# Shaping a minibinder against a mussel lectin domain

The target was a C-type lectin domain-containing protein from the mussel Mytilus. Its site combined aromatic residues on strands with surrounding loops bearing greasy, polar and acidic side chains. An 83-residue minibinder addressed it mainly through its third and fourth helices. All structures and binding effects here were computed, not observed.

Target sequence: MISTGQTNKRFDLSRLIDCLFIPDSINAACPQGWTNMGGSCYIFNDEKMTWHDAMEWCKSKGGYLAEINDKQESDQLEKVAAGWHVEFFWLGAHDEQTEGVWVWETSQKRLTYTDWYPGEPNSFQGHEEDCLALFSLTSFHWVDYECQKLTNFICESP

Starting binder: QKNLEKRQAYFKELIAVAKSPVSERPAAFEKLLEKAKAAGFSASRRKRIQDLVDNILALQDGGGLSDDAEWILYKVLDKMIQQ

Every edit was made in the binder, and each mutant was compared with the reference, the best design up to that point.

## The aromatic rim and central patch

The first mutant was R48L+W71N+V76N. Arg48 had rested on target Tyr117 and Pro118, Trp71 on target Phe124, and Val76 on target Tyr117, Glu120 and Thr138. In this variant, the predicted interaction was weakened. Leu48 and Asn71 made no lasting contacts. Asn76 hydrogen-bonded to target Glu120 and Asn122, but binder Lys75 lost its salt bridge to that glutamate. The new bonds apparently could not offset the losses.

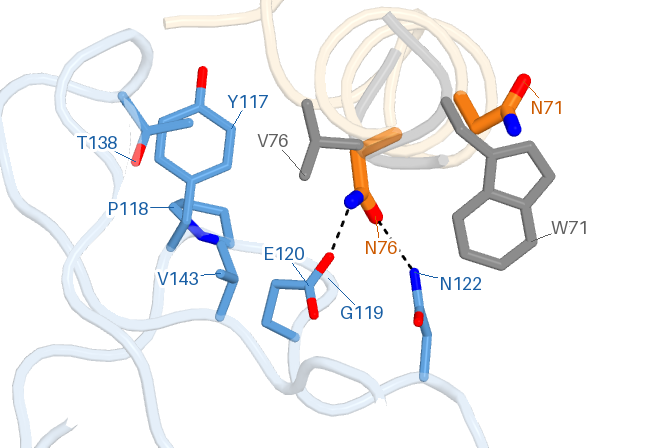
V76N and W71N near target Tyr117, Glu120 and Asn122, with old side chains gray, new ones orange and target residues blue. Here and below, any dashes link polar atoms that lie close in one sampled model; the text follows the consensus of the predictions, so the two can differ.

L52I+W71Y changed a leucine that grazed target Tyr117 and Leu137, and the tryptophan on target Phe124. The predicted outcome was a gain, and this mutant became the reference. Ile52 remained peripheral, while Tyr71 kept the Phe124 contact and added packing and a hydrogen bond with target His127. A ring carrying a hydroxyl plausibly suited this partly polar rim, although neither edit was tested alone.

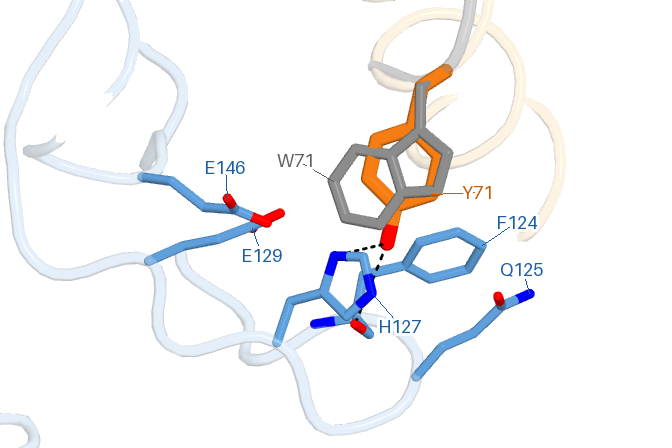
W71Y beside target Phe124 and His127.

In N55A+L59Q+I72Q, the original Asn55 had hydrogen-bonded to target Ser139 and the backbone of Ser136 and Leu137. Leu59 had covered target His85, Val86 and Glu87, and Ile72 the central patch of target Phe88, Phe135, Val143 and Tyr145. All told, the variant was predicted to bind more weakly. Ala55 lost the hydrogen bonds, Gln59 scarcely reached the target, and Gln72 put a polar amide against a hydrophobic surface. Any of these could have been costly.

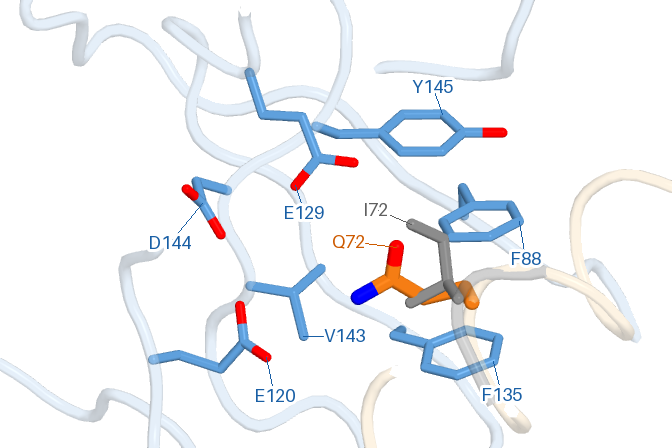
I72Q among target Phe88, Phe135, Val143 and Tyr145.

Q60N+G64S altered two loop residues with no persistent target contact. The change seemed to do nothing for predicted binding. Asn60 reached target His85 without evident benefit, and Ser64 stayed clear.

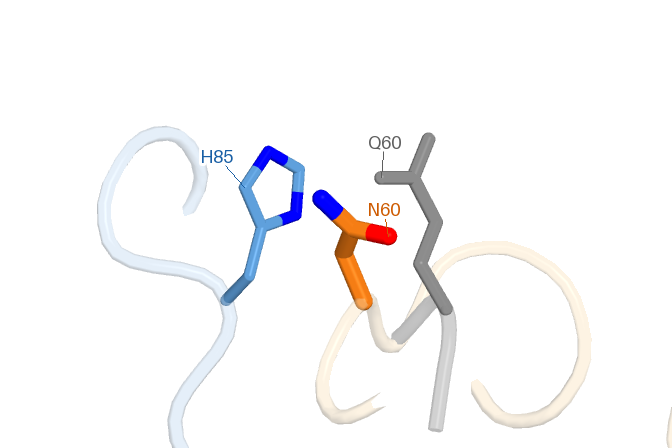
Q60N near target His85.

R48W+Y71L+K79Y replaced the arginine on target Tyr117 and Pro118, the tyrosine on target Phe124 and His127, and a lysine on target Gly119. It amounted to a large downgrade in modelled binding. Tyr79 added contact with Pro118, but Trp48 lost its packing and Leu71 lost His127. Binder Lys75 also gave up salt bridges to target Glu120 and Asp144, suggesting that the damage spread beyond the edited residues.

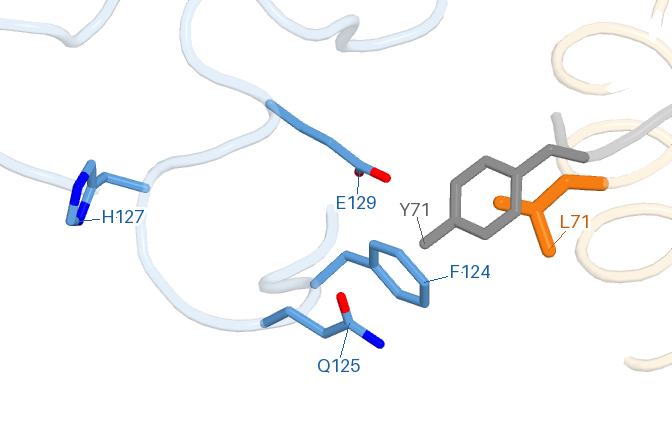
Y71L beside target Phe124 and His127.

Q60Y+S66N+Y71Q changed the unengaged Gln60, a serine hydrogen-bonded to target Glu87, and Tyr71 on the rim again. The binder was now expected to bind far less readily. No reliable bound arrangement emerged, so contacts could not explain the result.

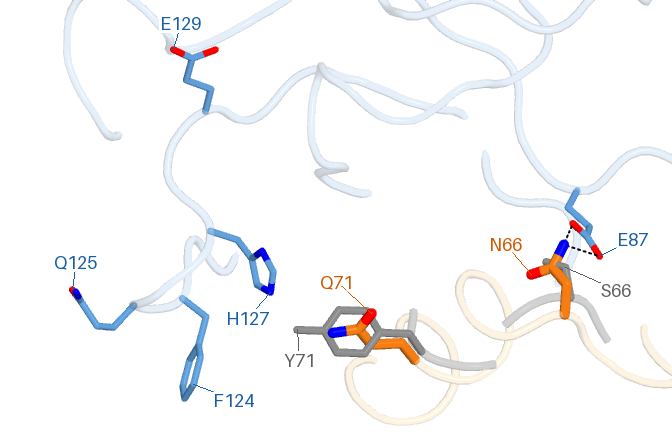
Y71Q and S66N with target Glu87, Phe124 and His127.

## The Leu137 loop and neighboring strands

I52L+A69Q restored leucine at a marginal position and enlarged an alanine lying against target Glu87, Phe88 and Phe135. The modelled interaction was weakened. Gln69 no longer touched Phe88, binder Asp68 came close to the like-charged target Glu87, and binder Arg48 left target Tyr117. A small shift of the whole interface may have been responsible.

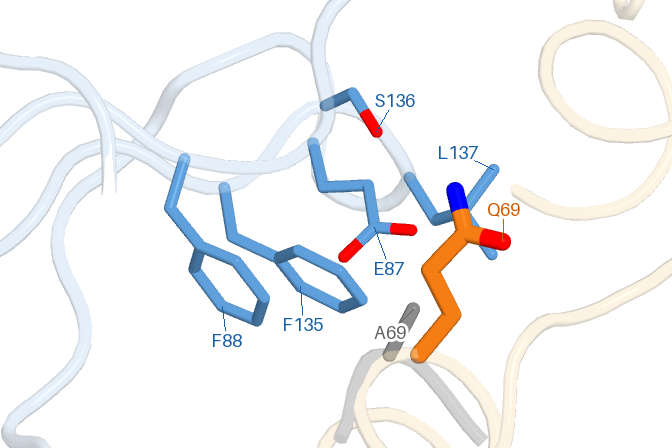
A69Q beside target Glu87, Phe88 and Phe135.

R48Q+L59M exchanged the arginine bonded to target Tyr117 and the leucine over target residues 85 to 87. Against the reference, the prediction was a wash. Gln48 only brushed the target and Met59 kept just His85, so the lost contacts appeared dispensable.

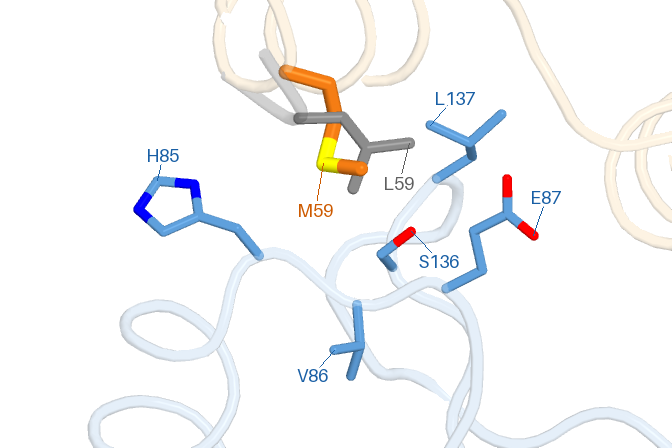
L59M near target His85, Val86 and Glu87.

N55V+I72L edited the asparagine bonded to the target's Leu137 loop and the isoleucine on the central patch. Overall, this mutant was computed to bind more weakly. Val55 packed against the loop but could not hydrogen-bond through its side chain. Leu72 traded target Val143 and Tyr145 for Phe124, and binder Lys75 lost its salt bridge to target Glu129. Hydrophobicity alone seemed insufficient without the matching shape and polar partners.

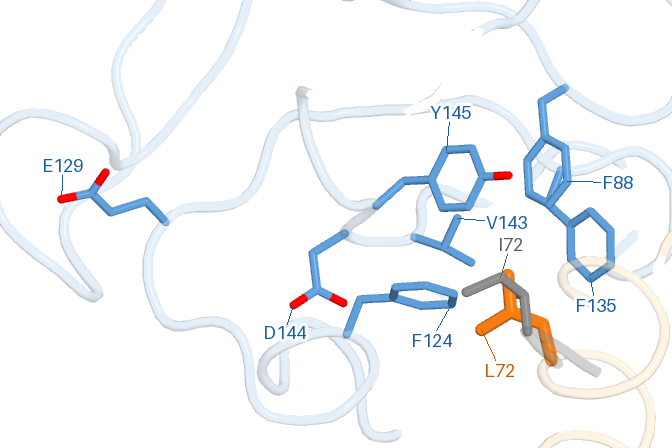
I72L among target Phe88, Phe124, Phe135 and Tyr145.

L59Y+I72V+D78N involved the leucine by target His85, the central isoleucine, and an aspartate against target Phe124. The change seemed to help predicted binding and was carried forward. Tyr59 found a different surface, formed by target Ala82, Ser136 and Phe140. The smaller Val72 kept all four central contacts, while Asn78 had no steady partner. New aromatic packing may have contributed, as may removing a negative charge near an acidic region.

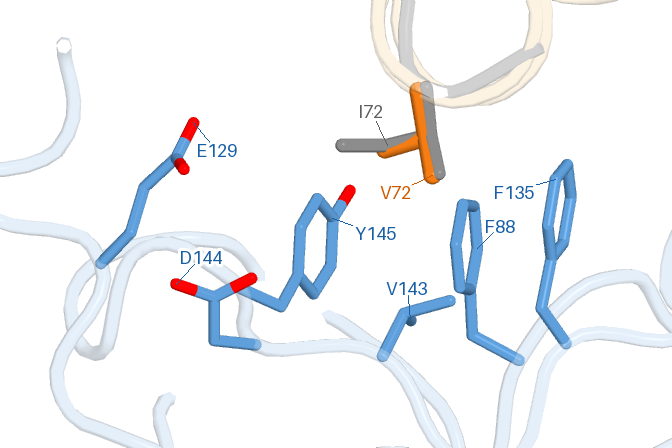
I72V against target Phe88, Phe135, Val143 and Tyr145.

## The margins and the acidic cluster

A58R+Y74N replaced an alanine skimming target His85 and a tyrosine without regular target contact. The pair proved an upgrade in modelled binding and became the reference. Neither new side chain did more than graze the target. However, binder Tyr71 gained packing and a backbone hydrogen bond with target Phe124, and binder Asp68 packed on target Tyr145, so the benefit was probably indirect.

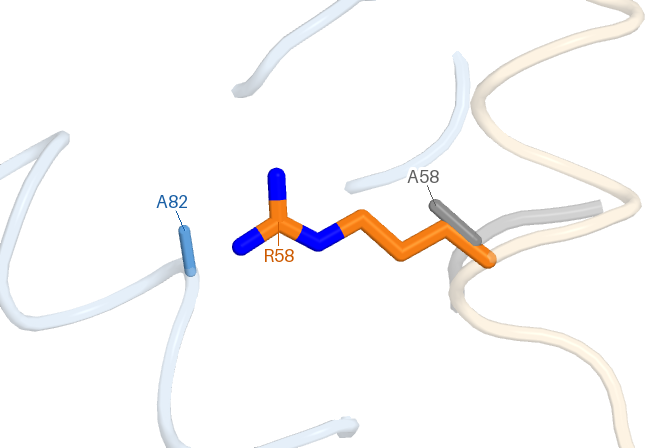
A58R near target Ala82.

R45K+A69Q changed an arginine away from the target and the alanine on target Glu87 and Phe135. The binder was expected to bind as before. Lys45 stayed uninvolved and Gln69 kept both contacts, showing that this reference could accommodate glutamine.

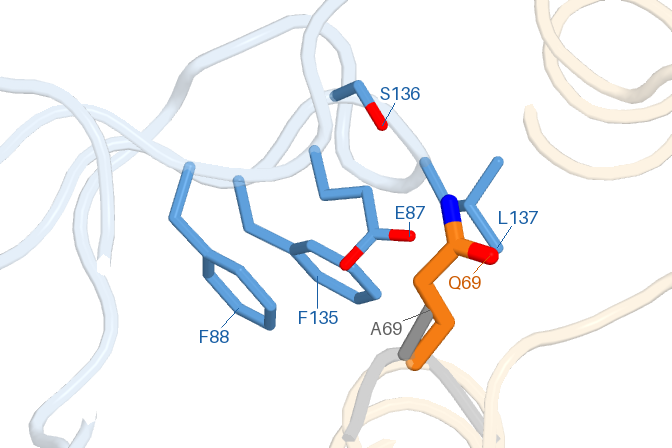
A69Q near target Glu87 and Phe135.

Y59I+K75T removed the tyrosine by target Phe140 and the lysine that formed salt bridges with an acidic cluster, target Glu120, Glu129 and Asp144. The computed interaction was weakened. Ile59 settled on target His85, Glu87 and Leu137, while short, uncharged Thr75 hardly reached the cluster. Binder Lys79 picked up Glu120, but this apparently did not compensate.

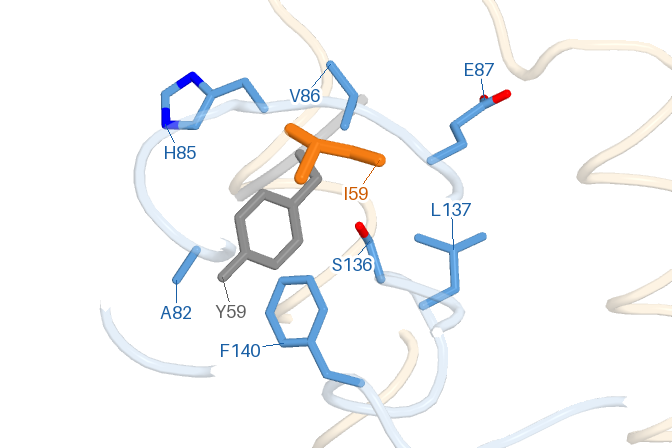
Y59I with target Ala82, His85, Leu137 and Phe140.

N55L+L65F+Q83F replaced the hydrogen-bonding Asn55, a leucine at the edge of target Leu137, and a glutamine just touching target Pro118 and Gly119. The predicted outcome was a heavy loss. Leu55 lay against target residues 137 to 139 without hydrogen bonds, and neither phenylalanine found substantial packing. As with alanine and valine at position 55, the missing amide was a likely contributor.

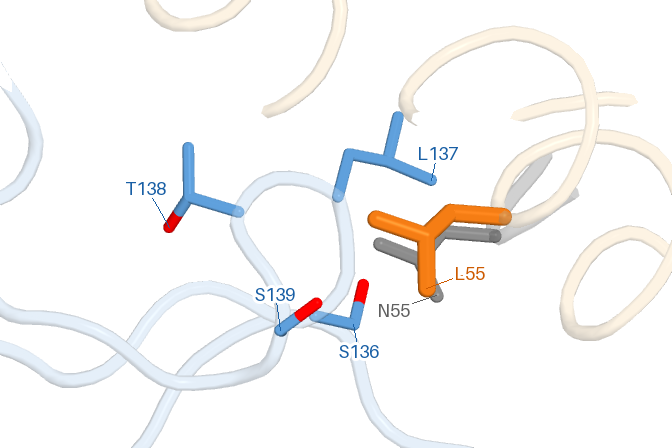
N55L against target Leu137, Thr138 and Ser139.

Q60N+G62E altered a glutamine now resting on target Leu137 and a glycine with no target partner. On balance, the variant was predicted to bind no differently. Neither new residue held a contact, suggesting that Gln60 added little.

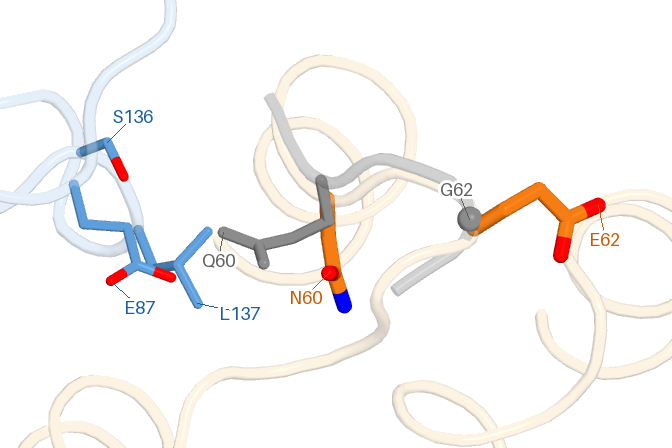
Q60N and G62E near target Glu87, Ser136 and Leu137.

K47A+D51E changed two third-helix residues that lacked stable target contacts. The change seemed to leave modelled binding alone. Ala47 remained unengaged, and the longer Glu51 hydrogen-bonded to target Ser139. An exposed bond competes with water, which may explain the lack of reward.

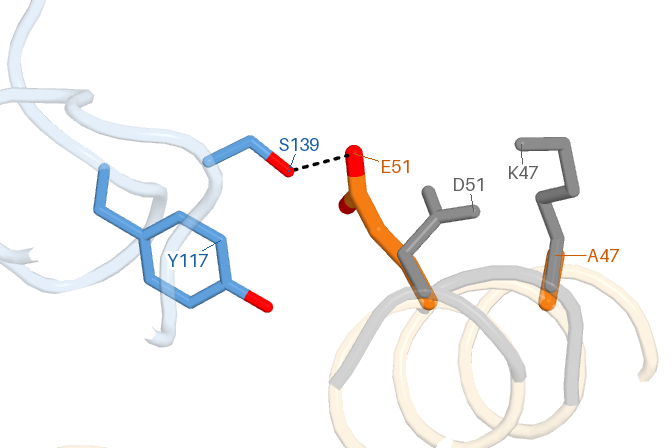
D51E and K47A near target Tyr117 and Ser139.

I56V+A69Q trimmed an isoleucine on target Leu137 and again enlarged the alanine on target Glu87 and Phe135. The pair was neutral for predicted binding. Both positions kept their partners, and binder Arg58 gained a backbone hydrogen bond to target Ala82, perhaps balancing the contacts that binder Tyr71 and Lys75 lost with target Phe124.

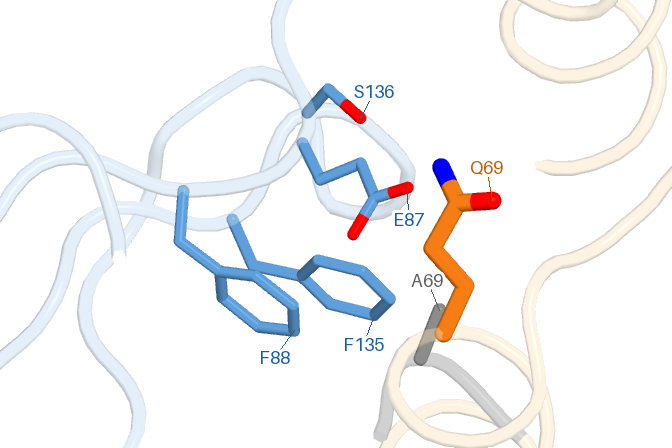
A69Q with target Glu87, Phe88 and Phe135.

V72L+K75R+M80F replaced the central valine, the lysine in the acidic cluster, and a methionine brushing target Tyr117. The binder was now expected to bind less readily. Leu72 kept the central contacts and Arg75 all three salt bridges, while Phe80 found no partner. However, Arg75 no longer packed on target Phe124 or Glu129, and binder Tyr71 lost its bond to the Phe124 backbone. The bulkier side chains may have disturbed the fit despite preserving the chemistry.

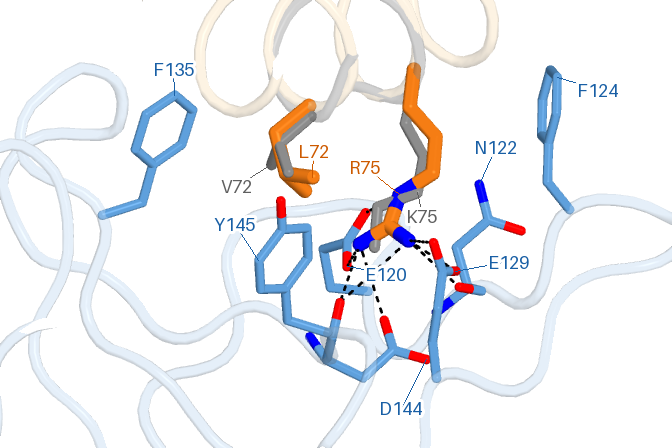
K75R and V72L with target Glu120, Glu129, Phe135 and Asp144.

## The assembled interface

The best design carried L52I+A58R+L59Y+W71Y+I72V+Y74N+D78N. It was predicted to bind far better than the starting binder, with a confidently modelled interface.

Final binder: QKNLEKRQAYFKELIAVAKSPVSERPAAFEKLLEKAKAAGFSASRRKRIQDIVDNILRYQDGGGLSDDAEYVLNKVLNKMIQQ

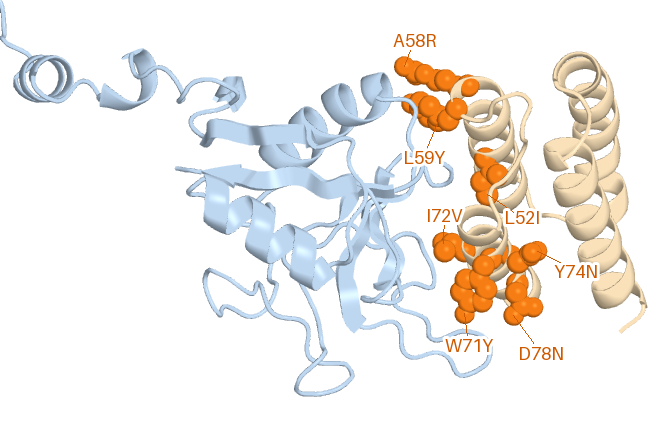
The final complex, with the target pale blue, the binder pale orange and side chains that differ from the start as orange spheres.

Because edits came in groups, the preferences at individual positions remained inferences. The predictions favored a compact, beta-branched hydrophobic residue at binder position 72, against target Phe88, Phe135, Val143 and Tyr145. Beside it, they favored Lys75 for the acidic cluster and Tyr71 for target Phe124, His127 and Glu129. On the third helix, they favored Asn55 for hydrogen bonds to the target's Leu137 backbone and Ser139, and Tyr59 for packing by target Phe140. Binder Ser66 and Asp68 supplied further polar links, to target Glu87 and Lys149, while the binder's loop positions 60, 62 and 64 tolerated the small or polar replacements tried.

The predictions disfavored mutants with a nonpolar residue at 55, a nonaromatic one at 71, leucine or glutamine at 72, or either replacement for Lys75. They favored a closely fitted hydrophobic center with its polar partners intact, and gave little reward for extra bulk or isolated hydrogen bonds at the edge.